User: The target is an ArnR1-like winged helix-turn-helix domain-containing protein from Nitrososphaerota.

Target sequence: MARKVISQSKEKRSRMELYYAVLNAMRIELIDNETVRPTRIQFLVGTSYDKLTTYFTELEEKNLIVTDPLILTEKGKKFLKEYDRIDELTKKLGIKFFQDD

Starting minibinder: DDEEEEEEFEDDEERRDERKVAFVKFEFRKVREFFGEIFSEKGDEEEREIIKEFIRRIKERVNDPEVAKELKELLKLIIKLIEILFDD

All structures and binding outcomes here are computed predictions, not measurements.

What do the binder edits K42→A + E47→D + K80→I do to complex formation?

Reply: It is predicted to be disfavoured, so the start remains the incumbent. A42 removes a like charge near target R15, and D47 keeps the contacts with target S14 and R15. I80 loses the salt bridge to target E82, a plausible cost, though no edit is isolated.

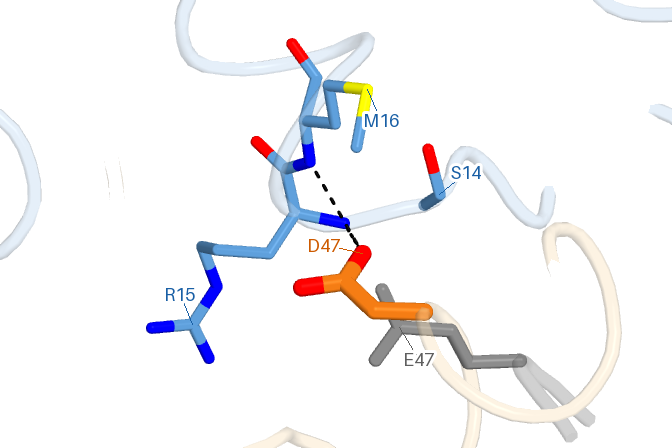
E47→D beside target S14, R15 and M16, with the old side chain gray, the new one orange and target residues blue. These views use one predicted model apiece and draw its polar contacts as dashes; the description keeps to bonds found in a majority of the models.

User: Following R57→Y + L81→S + L85→V, how does the binder compare with the incumbent?

Reply: It is predicted to bind far worse, with no reliable placement. The two leucines cover target M16, Y19, F79, Y83 and I86. Polar serine and shorter valine probably cover this hydrophobic patch poorly.

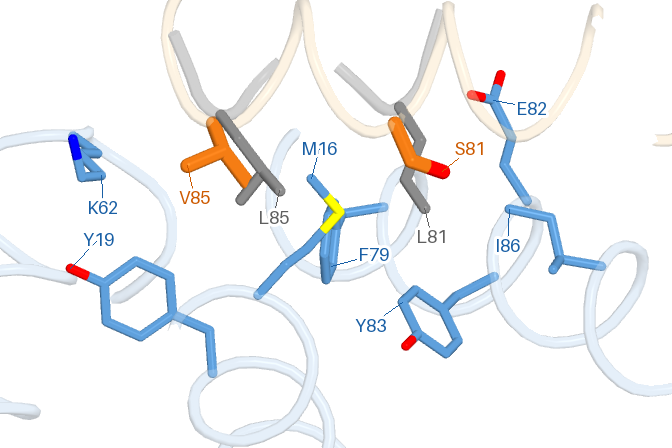
L81→S + L85→V with target M16, Y19, F79, Y83 and I86.

User: Tell me if R57→Y + V67→Y + F86→G compromises binding.

Reply: Yes, predicted binding is severely compromised, and the pose is uncertain. Binder R57 and V67 originally rest against target I95 and L93, where tyrosines may not fit. Binder F86 only grazes target K62, but glycine could fray helix 3.

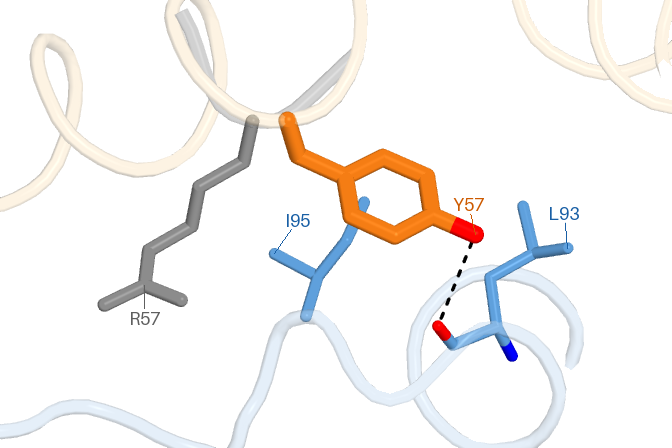
R57→Y near target L93 and I95.

User: Does E47→K + E70→N + E73→Q damage the interface?

Reply: Yes, binding is expected to suffer greatly, and no convincing complex forms. Binder E70 and E73 pair with target K92 and R85 through salt bridges that neutral amides cannot make. K47 may also repel target R15.

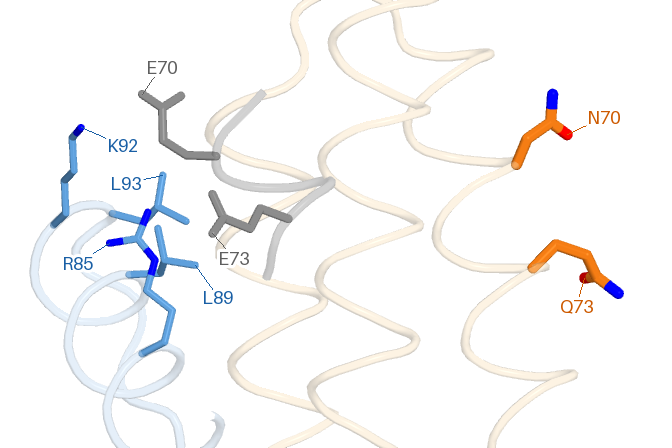
E70→N + E73→Q laid onto the incumbent's pose, by target R85, L89 and K92.

User: Does E47→A + F54→G + F86→L make a better or a worse binder?

Reply: A worse one, as modelled. A47 lets go of target S14 and R15, G54 of target I95, K96 and F97, and L86 makes no lasting contact. The binder shifts: its F28 and V31 reach target F97, while its I58, R61 and V67 lose their hold around target L93 and I95.

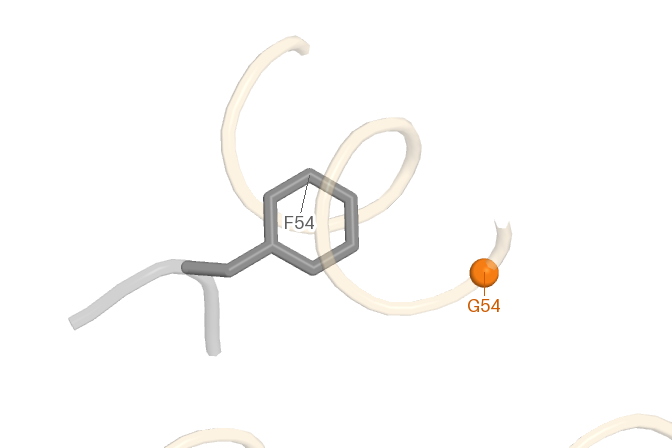
F54→G with the old binder laid onto the new pose and no target residue close enough to draw.

User: Can L71→F + L74→K + K80→L be regarded as beneficial for engaging the target?

Reply: No, it is predicted to be highly detrimental, leaving the pose unresolved. Binder L74 sits against target I86, L89 and T90, where lysine would probably bury a charge. L80 also cannot form the salt bridge with target E82.

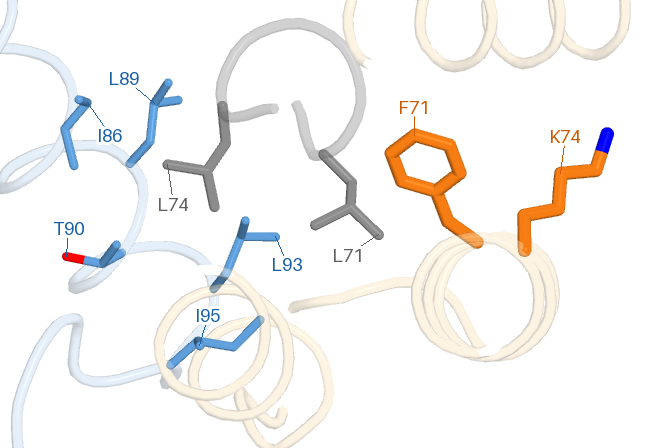
L71→F + L74→K laid onto the incumbent's pose, by target I86, L89, T90 and L93.

User: Predict the effect of F54→Y + K80→M + L81→P on complex formation.

Reply: It is predicted to be strongly disfavoured, with no dependable pose. Proline likely disrupts helix 3 where binder L81 meets target F79, Y83 and I86. M80 lacks the charge to pair with target E82, and Y54 would add a hydroxyl near target I95 and F97.

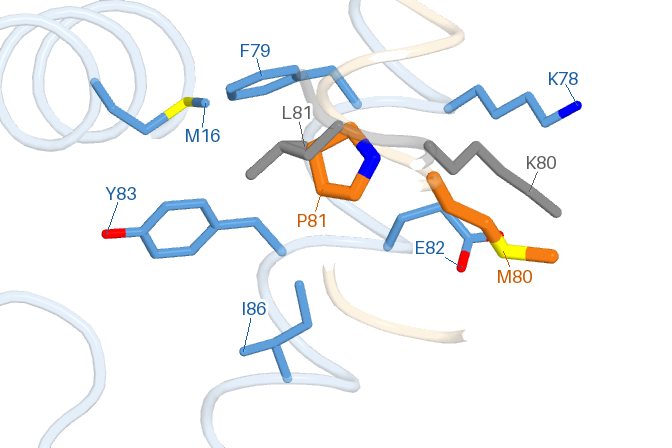
K80→M + L81→P with target F79, E82, Y83 and I86.

User: How does the variant E46→V + L77→E + I84→Q compare with the incumbent?

Reply: Its computed binding is far worse, and its position is unclear. V46 gives up the charge that pairs with target K12. Binder L77 lies against target R85 and I86, and binder I84 against target K75 and F79, so polar replacements probably spoil nonpolar packing despite the nearby positive charges.

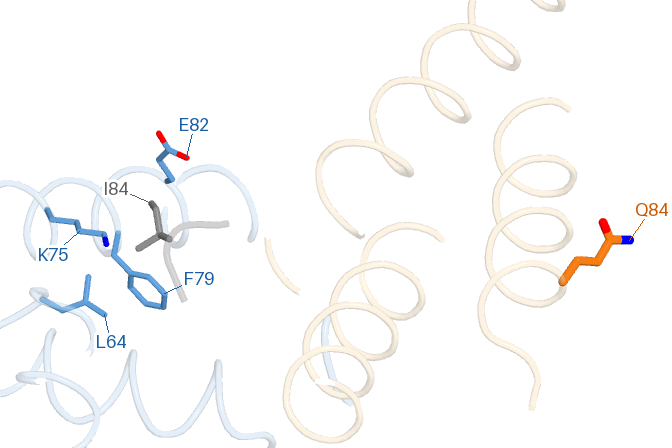
I84→Q laid onto the incumbent's pose, by target L64, K75 and F79.

User: Tell me if L81→I + I84→V + D87→S compromises binding.

Reply: It doesn't; it strengthens predicted binding, and this variant becomes the incumbent. I81 keeps target F79 and I86 but leaves target Y83, V84 adds target L64, and S87 loses the salt bridge to target K75. Binder F86 now reaches target R15 and M16, suggesting that the end of helix 3 seats better.

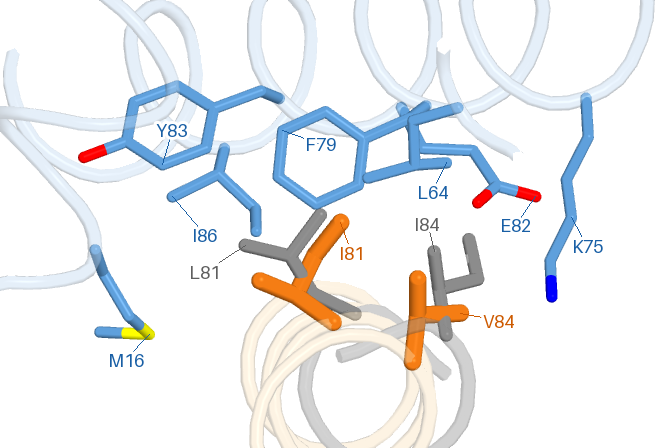
L81→I + I84→V with target L64, K75, F79 and I86.

User: Would E47→K + E70→A + E73→L damage this new interface?

Reply: Yes, binding is expected to suffer badly, with no settled pose. The three glutamates form salt bridges with target R15, K92 and R85. Alanine and leucine might suit nearby target L89, but apparently cannot offset two lost charges and one reversed.

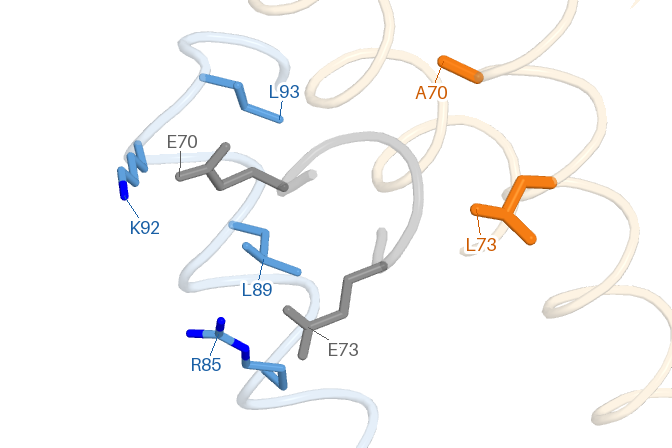
E70→A + E73→L laid onto the incumbent's pose, by target R85, L89 and K92.

User: Is the binder better or worse with R61→M + I81→R + I82→M?

Reply: Far worse in the prediction, which cannot place it reliably. Arginine at 81 would push a long, charged side chain against target F79 and I86, a likely mismatch. M61 cannot replace the side-chain hydrogen bond to the backbone of target L93. Binder I82 has only a faint contact with target M16 to lose.

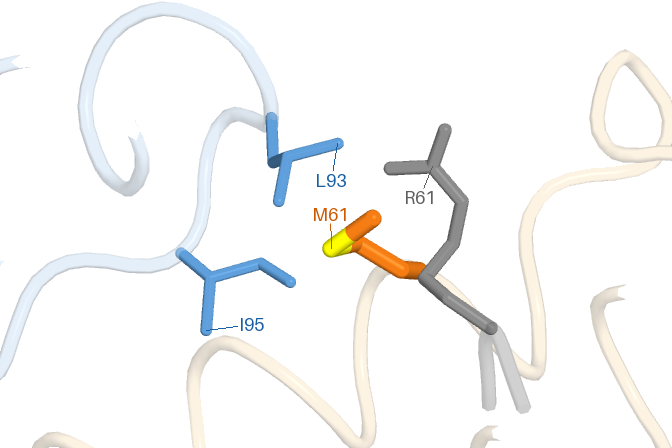
R61→M laid onto the incumbent's pose, by target L93 and I95.

User: Is L71→I + I81→F + V84→F beneficial for engagement?

Reply: No, it is computed to be very detrimental. I71 meets target L93, F81 adds target E82 and Y83, and F84 trades target L64 for K78. However, binder E46, E73 and L74 lose contacts with target K12, R85 and I86, respectively. The two rings may wedge the surfaces apart elsewhere.

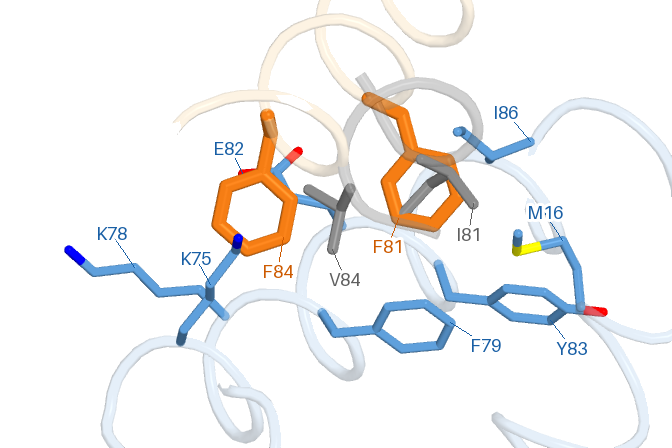
I81→F + V84→F with target K75, K78, F79, E82 and Y83.

User: Predict how E47→A + F54→G + E70→A affects complex formation.

Reply: It is predicted to be heavily disfavoured, and no clear pose emerges. The alanines cannot form salt bridges with target R15 and K92. Glycine removes the ring lying on target T90, I95 and F97, and may loosen helix 2.

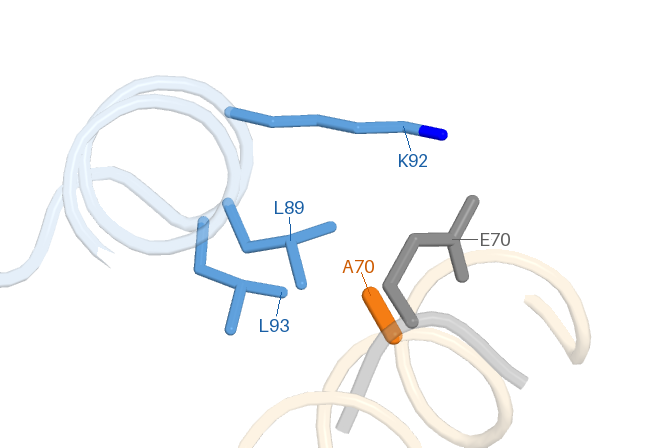
E70→A with target L89, K92 and L93.

User: Following F39→V + I78→L + I81→A, how does binding compare?

Reply: This variant is predicted to bind better and becomes the incumbent. A81 keeps target F79 but releases target I86, which L78 now engages more fully than isoleucine does. V39 only brushes target R15, while binder I38 gains a backbone hydrogen bond to that arginine and binder I82 settles against target M16. A small residue at 81 may let its neighbours come closer.

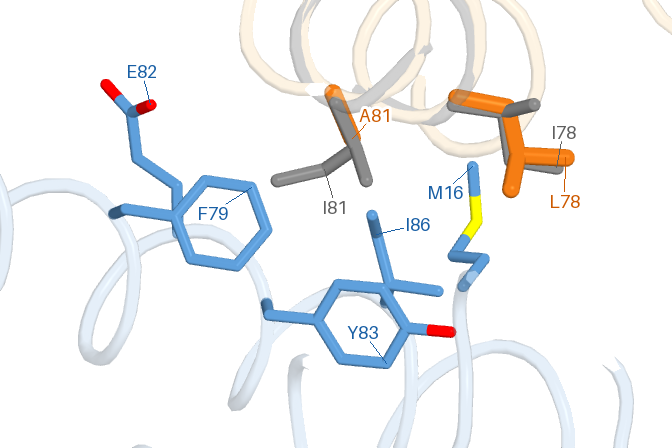
I78→L + I81→A with target M16, F79 and I86.

User: Tell me whether V21→R + R32→D + K80→R compromises binding.

Reply: Yes, modelled binding is greatly compromised. Binder positions 21 and 32 make no stable target contact before or after, and R80 keeps the salt bridge to target E82. Binder F35, I38 and E46 lose contacts while its E47, I50 and I51 gain others. The contacts at the edited sites don't explain so large a drop.

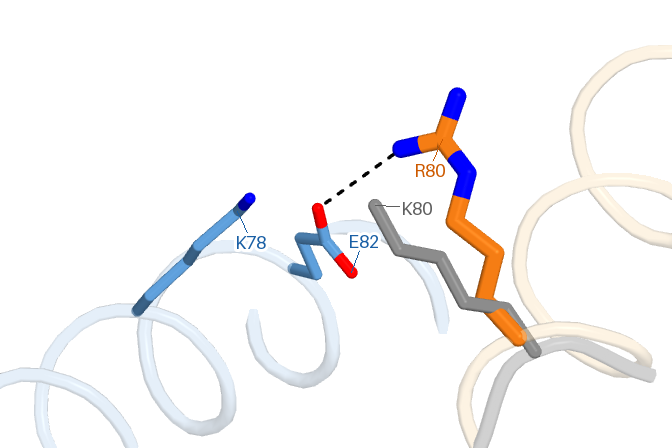
K80→R with target K78 and E82.

User: Does F35→Y + L77→G + I82→F harm the interface?

Reply: Yes, binding is expected to suffer. Y35 and F82 both keep target M16, but G77 loses most of leucine's packing against target R85 and I86 and may weaken helix 3. Other contacts rearrange: binder I50 gains target S14 and F97, while binder V84 and L85 lose target L64 and M16.

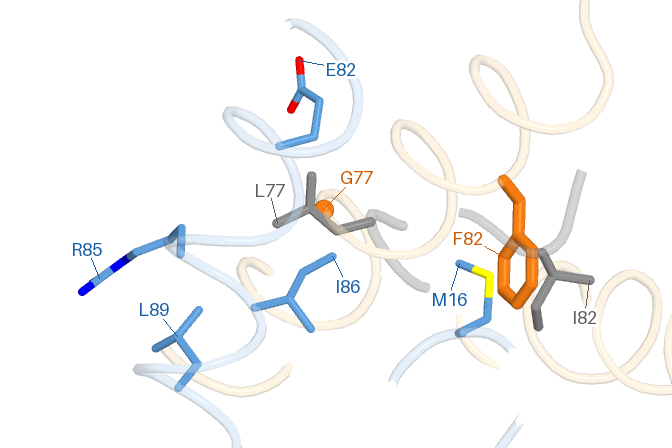
L77→G + I82→F with target M16, R85 and I86.

User: Assess whether I50→T + F54→G + R61→N gives a better or a worse binder.

Reply: A much worse binder is predicted, with no trustworthy pose. Binder I50 contacts target K12, R13 and F98, and binder F54 covers target T90, I95 and F97. Shrinking both probably strips helix 2 of its grip, and N61 may be too short to reach the backbone of target L93.

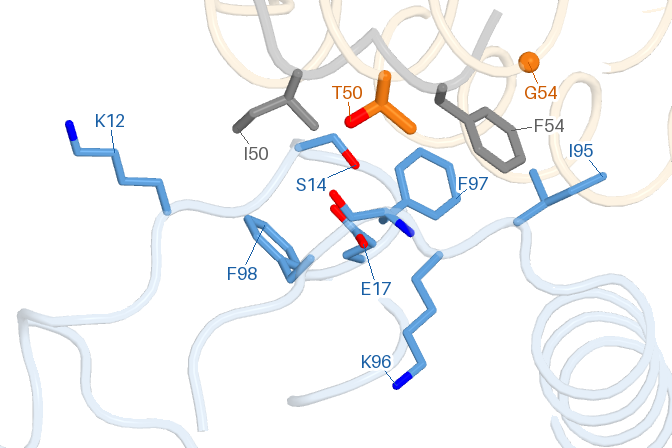
I50→T + F54→G laid onto the incumbent's pose, by target K12, I95, F97 and F98.

User: Can I38→E + E70→V + L71→V be considered beneficial?

Reply: No, it is predicted to be sharply detrimental. V70 keeps target L89 and L93, and V71 also meets the latter, but E38 loses the backbone hydrogen bond to target R15. The binder moves, and its F35, E46 and E47 lose packing against target M16, K12 and S14. That clustering points toward E38 without isolating it.

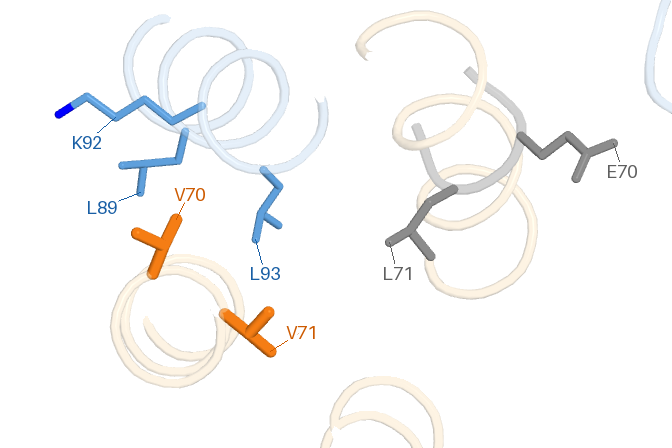
E70→V + L71→V by target L89, K92 and L93, with the old binder laid onto the new pose.

User: Which design is best overall?

Reply: The incumbent, carrying F39→V + I78→L + L81→A + I84→V + D87→S relative to the start. It is predicted to bind far better than the start, with a confidently modelled interface.

Its sequence: DDEEEEEEFEDDEERRDERKVAFVKFEFRKVREFFGEIVSEKGDEEEREIIKEFIRRIKERVNDPEVAKELKELLKLLIKAIEVLFSD

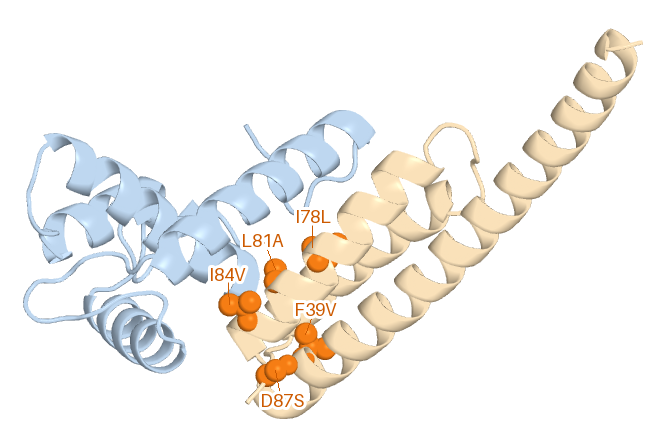
The whole final complex, with the target pale blue, the binder pale orange and side chains that differ from the start as orange spheres.

User: What does this target want from a binder?

Reply: The predictions favour a closely fitted hydrophobic face on helix 3. Binder L74, L77 and L78 surround target I86; binder A81, V84 and L85 cover target F79; and binder I82, L85 and F86 join F35 of helix 1 around target M16. Compact nonpolar side chains appear to suit positions 81 and 84. On helix 2, the favoured design keeps bulky, nonpolar I50 and F54 against the target loop bearing I95, F97 and F98.

Around this core, the predictions favour complementary charges: binder E46, E47, E73 and K80 opposite target K12, R15, R85 and E82, respectively. Hydrogen bonds also link the backbone of binder I38 to target R15, and binder R61 to the backbone of target L93.

They disfavour variants with polar or charged residues on the hydrophobic face, rings at both 81 and 84, glycine or proline in the contacting helices, or loss of the acidic rim. Since every variant combines edits, each single-position preference remains an inference.